# An antibody Fv against a DUF3553 domain-containing protein

The binder covered a patch of β-strands and loops on a DUF3553 domain-containing protein from Bacillota. Leucine and valine side chains lay there among acidic residues and lysines, with an N-terminal loop alongside. All structures and binding outcomes here were predicted from computer-built interfaces, not measured.

Target: MLDHTEIKKGDRVRHRLFGKGTVTDTLSLGDDTVVTIEFDSGVTKKLCVVVSDLEYADDMPEQKNS

Starting design: VH: QVQLVQSGAEVKKPGSSVKVSCKASGGIFSDMVLHWVRQAPGQGLEYLGYIFPFIDYTNYNEKFKGRVTITADKSTSTAYMELSSLRSEDTAVYYCARLTTFSDEPGGGYWGQGTMVTVSS VL: DVVMTQSPLSLPVTLGQPASISCRSSQSLLKSNGDTELYWFQQRPGQSPRRLIYKASNRDSGVPDRFSGSGSGTDFTLKISRVEAEDVGVYYCMQALHGPPTFGQGTKLEIK

HC and LC mark the binder's heavy- and light-chain residues, numbered sequentially along each chain; unprefixed residues belong to the target. Each trial was compared with the template, the best design up to that point.

## Trial 1: LC E37→Y + LC G99→N

LC E37 rested against target S28, and LC G99 made backbone hydrogen bonds with G30 and D31. Under these substitutions, the predicted interface became far weaker, and the template stood. LC Y37 still met S28, but LC N99 lost the backbone bonds and HC Y50 let go of D31. Glycine may allow a close approach to this loop, although the bulky tyrosine could share the blame.

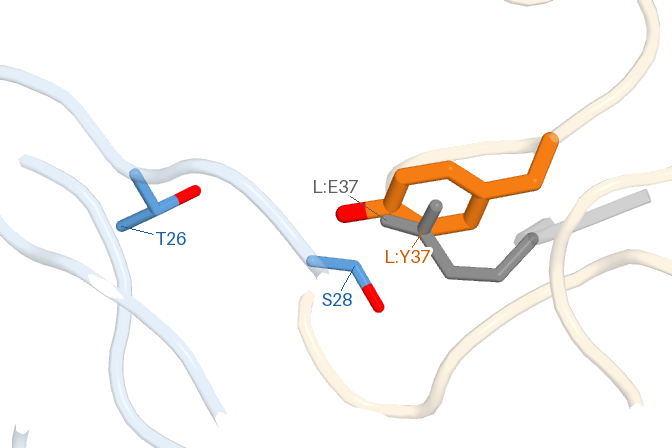
LC E37→Y beside T26 and S28, with the old side chain gray, the new one orange and target residues blue. Here and below, any dashes link polar atoms that lie close in one sampled model; the discussion ignores those that don't recur across predictions.

## Trial 2: LC S32→T + LC G99→S

LC S32 hydrogen-bonded to target E6, while LC G99 held G30 and D31. The resulting binder was predicted to be looser than the template and was set aside. LC T32 bonded to T5 and LC N33 gained contacts nearby, but LC S99 only grazed its loop. Even a small replacement for glycine came with loss of the backbone bonds, a plausible cause of the decline.

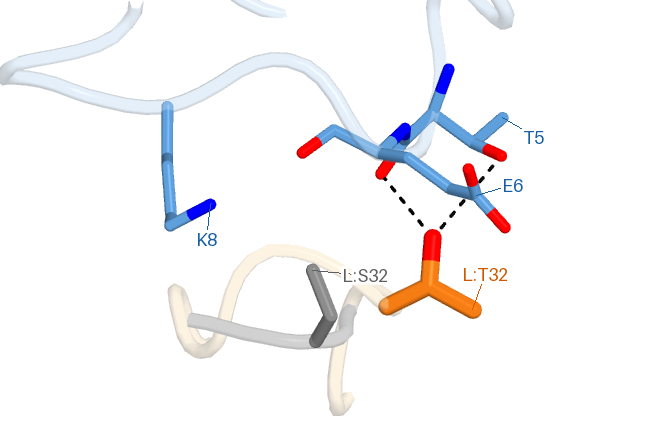
LC S32→T with target T5, E6 and K8.

## Trial 3: HC H35→V + LC L97→N

HC H35 brushed target L29, and LC L97 leaned on T5. Computed binding showed a loss relative to the template, so neither substitution was kept. HC V35 had no lasting contact, and LC N97 only skimmed S28 and G30. HC E105 gained a salt bridge to K46, but HC Y50 and HC N59 lost their hydrogen bonds to D31, perhaps the costlier change.

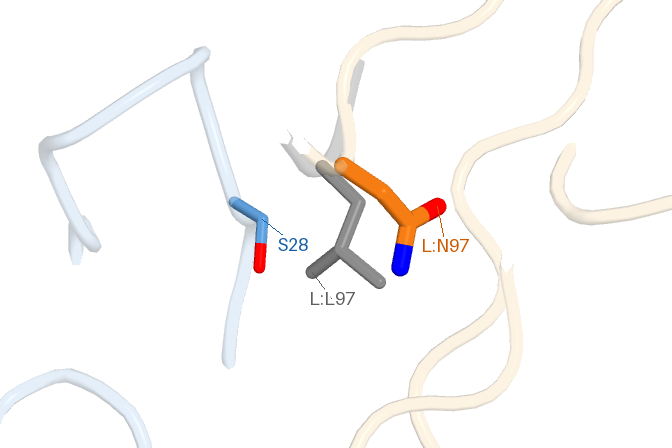
LC L97→N near target S28, with the old binder superimposed on the new pose.

## Trial 4: HC D104→S + LC P101→L

HC D104 held its negative charge close to target D25, and LC P101 scarcely reached L29. The binder ended up with better predicted binding and became the template. HC S104 hydrogen-bonded to D25 through both backbone and side chain, while LC L101 remained marginal. Exchanging repulsion for hydrogen bonds probably helped, though the substitutions were not tested separately.

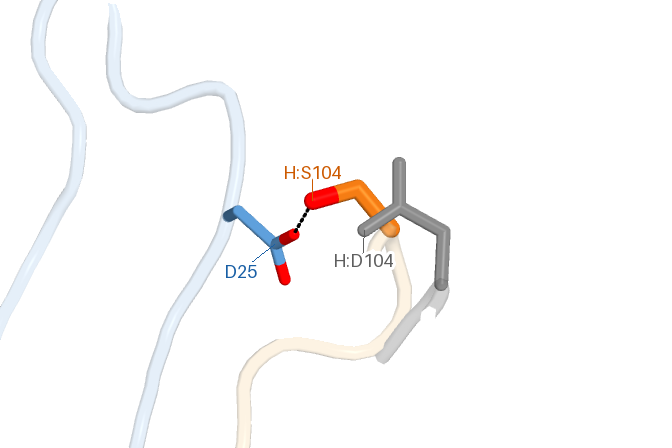
HC D104→S beside target D25.

## Trial 5: LC A96→H

The backbone of LC A96 hydrogen-bonded to target S28 and G30. With the template as baseline, histidine sharply lowered predicted affinity and was rejected. It bonded to S28 and L29, but the G30 bond disappeared, as did the bond from HC T100 to S28. The ring probably needed more room than the loop allowed, so its new contacts came at the expense of existing ones.

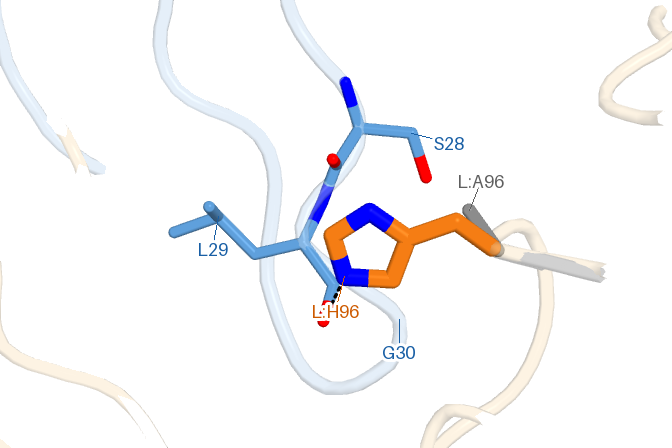
LC A96→H with target S28, L29 and G30.

## Trial 6: HC F54→E + LC L97→A

HC F54 lightly touched target K46 and L47, and LC L97 lay against T5. With this pair, the modelled complex seemed more tightly bound, and both substitutions entered the template. Neither new side chain made much contact, but LC N33 shifted from K8 to E6 and the backbone of T5. Glutamate may have suited the positive charge of K46, or alanine may have let the light chain settle.

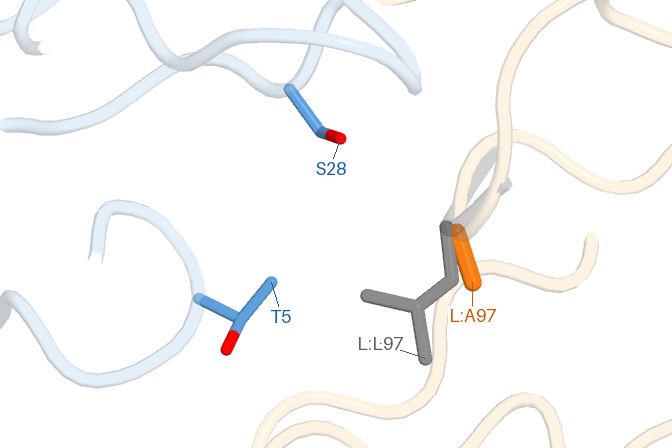
LC L97→A near target T5 and S28.

## Trial 7: HC M32→L + LC L101→F

HC M32 had no consistent target contact, and LC L101 grazed L29 and G30. The predicted interface became neither stronger nor weaker, leaving the template unchanged. HC L32 stayed out of contact, LC F101 packed against L29, and HC Y50 lost its packing on D31. The gain and loss may have cancelled.

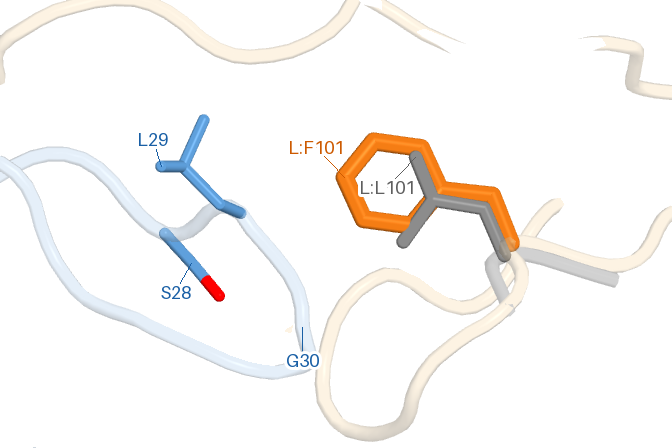
LC L101→F with target S28, L29 and G30.

## Trial 8: HC I55→P + LC A96→K

HC I55 sat against target C48, and LC A96 bonded to S28 and G30. This variant was computed to be a far looser binder and was dropped. HC P55 hardly reached C48, LC K96 lost the G30 bond, and HC T100 released L27 and S28. The resemblance to trial 5 suggested crowding at LC 96, though proline may also have distorted CDR-H2.

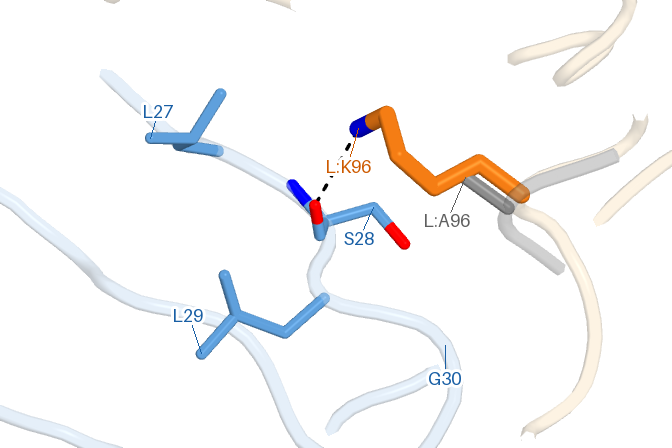
LC A96→K beside target L27, S28, L29 and G30.

## Trial 9: HC D31→Q + HC T100→L

HC D31 formed a salt bridge with target K46, while HC T100 touched L27 and bonded to the S28 backbone. Predicted binding was about level with the template, which was retained. HC Q31 still lay against K46, and HC L100 against L27 and S28, but both polar links were gone. Leucine's extra packing may have compensated.

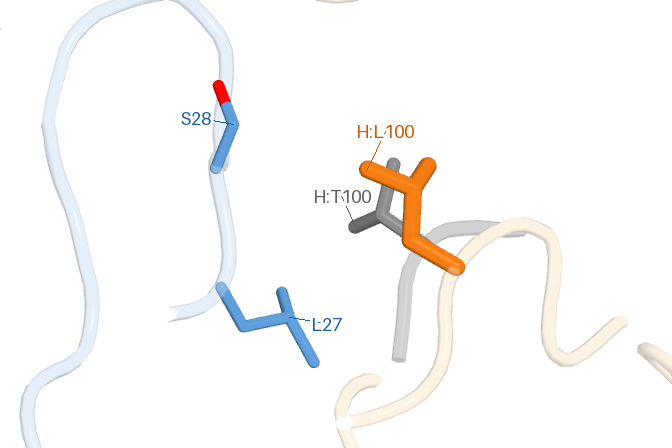
HC T100→L with target L27 and S28.

## Trial 10: HC V33→Y

HC V33 nestled against target L27 and L29. With tyrosine, the binder ended up binding worse in the prediction, so valine stayed. HC Y33 kept only L27, HC F52 left V34, and HC D31 left K46. The large ring probably displaced the heavy chain, and new light-chain bonds to T26 did not make up for it.

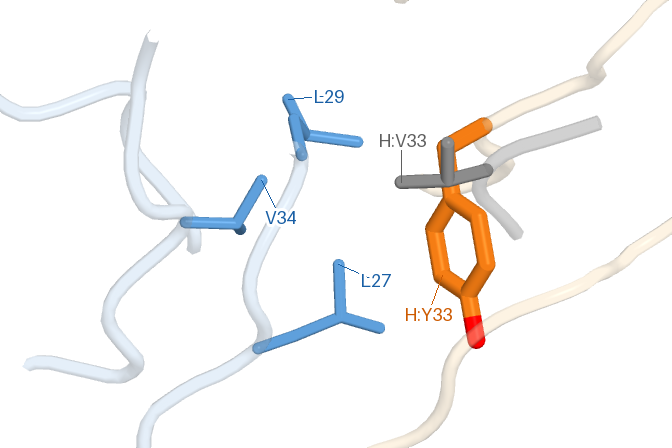
HC V33→Y among target L27, L29 and V34.

## Trial 11: HC T100→G + HC F102→S

HC T100 contacted target L27 and S28, and HC F102 spread across D25, T26, L27, V34 and K46. Against the template, the pair lowered predicted affinity and was discarded. Both small replacements made only faint contact, and the salt bridge from HC D31 to K46 was lost. Trimming these side chains probably left the hydrophobic patch poorly covered.

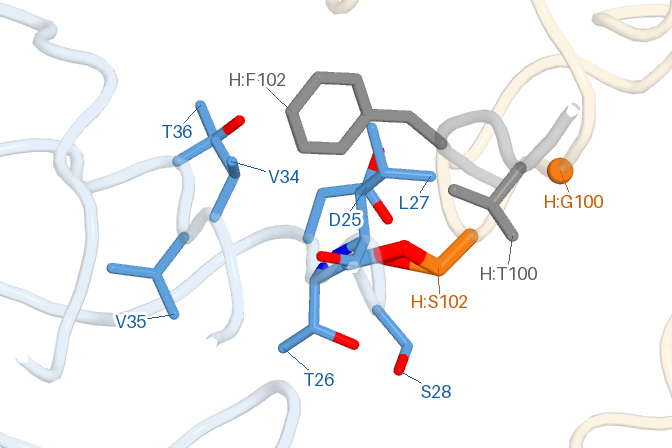
HC T100→G + HC F102→S with target D25 to S28 and V34 to T36.

## Trial 12: HC I55→Q

HC I55 made a nonpolar contact with target C48. With glutamine, the modelled complex seemed more tightly bound, and this variant became the template. HC Q55 packed against L47 and hydrogen-bonded to S52 and the C48 backbone, while HC Y57 gained contacts with D32 and C48. Glutamine's reach and amide group apparently satisfied polar partners that isoleucine could not.

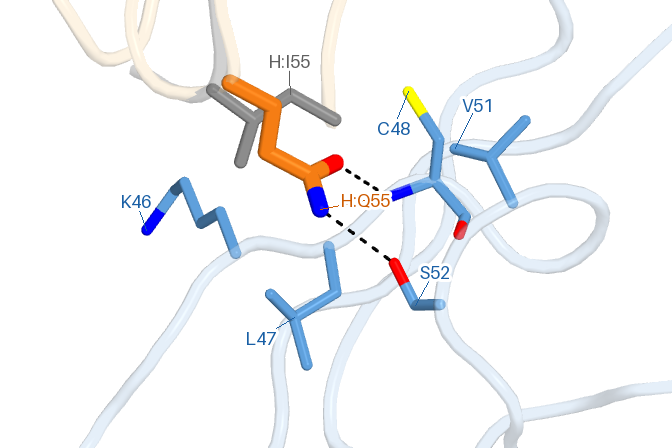
HC I55→Q with target L47, C48 and S52.

## Trial 13: LC H98→K

LC H98 lay at the fringe of target G30 and D31. Under this substitution, the predicted interface kept about the same strength, and the template was unchanged. LC K98 only brushed G30, and HC Y57 lost its bond to D32. Lysine found no acidic partner, which may explain why its charge brought no benefit.

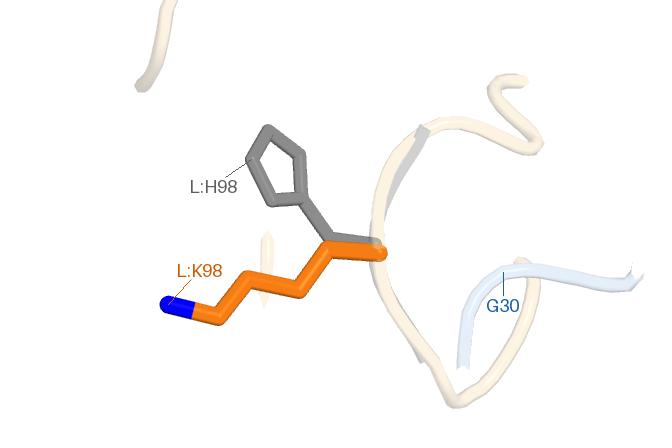
LC H98→K near target G30.

## Trial 14: HC V33→I + LC A96→S

HC V33 touched target L27 and L29, and LC A96 bonded to S28 and G30. The resulting binder was predicted to be looser and was not carried forward. Both positions kept their contacts, and HC I33 added V34. However, HC S103 lost a bond to D25, and LC N33 slipped from T5 and E6. Even modest added bulk at either site may have shifted the fit.

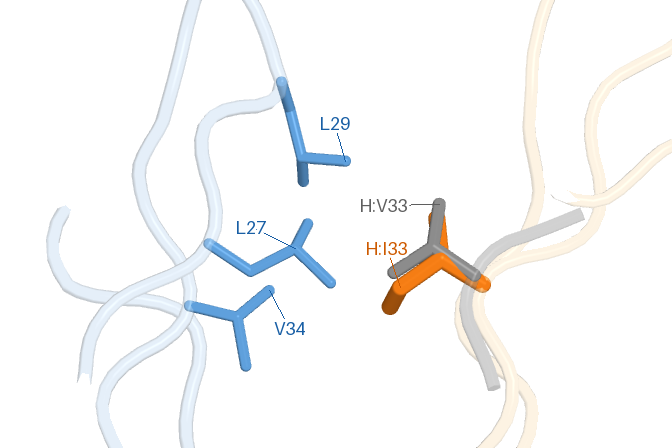
HC V33→I among target L27, L29 and V34.

## Trial 15: HC Q55→Y + LC E37→I

HC Q55 engaged target L47, C48 and S52, while LC E37 rested on S28. Computed binding showed a large loss, and the template stood. HC Y55 kept L47 and bonded to the K46 backbone but gave up the C48 and S52 bonds, which probably hurt. LC I37 still touched S28, so its contacts did not reveal whether it contributed.

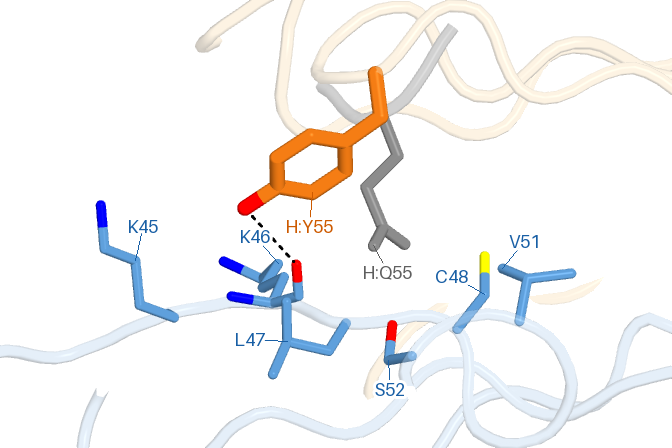
HC Q55→Y with target K46, L47, C48 and S52.

## Trial 16: HC V33→W + HC F102→T

HC V33 met target L27 and L29, and HC F102 covered D25 to L27, V34 and K46. The binder ended up with far worse predicted binding, and the pair was rejected. HC W33 retained both leucines, while HC T102 bonded to D25 but no longer reached V34 or K46. LC A96 also lost its G30 bond. Excess bulk at one site and too little at the other may both have mattered.

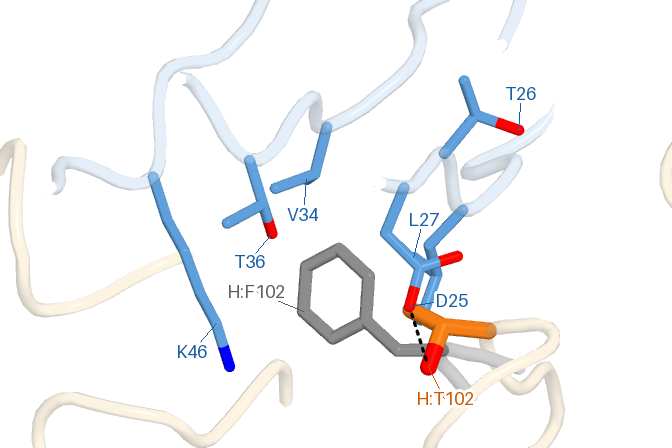
HC F102→T with target D25, T26, L27, V34 and K46.

## The resulting design

The best design came from trial 12 and was predicted to bind far better than the start. It carried HC F54→E + HC I55→Q + HC D104→S + LC L97→A + LC P101→L.

Final design: VH: QVQLVQSGAEVKKPGSSVKVSCKASGGIFSDMVLHWVRQAPGQGLEYLGYIFPEQDYTNYNEKFKGRVTITADKSTSTAYMELSSLRSEDTAVYYCARLTTFSSEPGGGYWGQGTMVTVSS VL: DVVMTQSPLSLPVTLGQPASISCRSSQSLLKSNGDTELYWFQQRPGQSPRRLIYKASNRDSGVPDRFSGSGSGTDFTLKISRVEAEDVGVYYCMQAAHGPLTFGQGTKLEIK

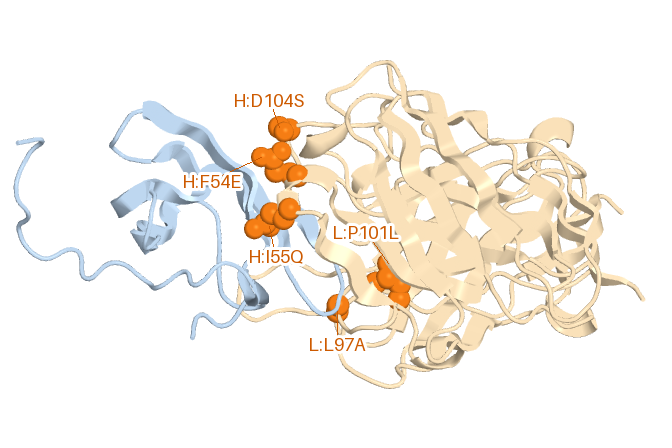
The final complex, with the target pale blue, the binder pale orange and side chains that differ from the start as orange spheres.

## What this target wants from a binder

The predictions favored closely fitted hydrophobic cover over target L27, L29 and V34, with a compact valine at HC 33 and a broad aromatic ring at HC 102. HC Y50 and HC F52 completed that cover but were never varied.

Along the target's S28 to D31 stretch, they favored small residues that permitted backbone hydrogen bonds: alanine at LC 96 and, judging from paired substitutions, glycine at LC 99. Neutral polar side chains suited the flanks, with glutamine at HC 55 reaching C48 and S52, and serines at HC 103 and HC 104 meeting D25. Of the retained substitutions, only HC I55→Q was tested alone.

The predictions argued against enlarging HC 33 or LC 96. Less directly, they also disfavored shrinking HC F102, replacing LC G99 or LC E37, and placing a negative charge beside target D25. A new contact tended not to help when it came with the loss of established ones.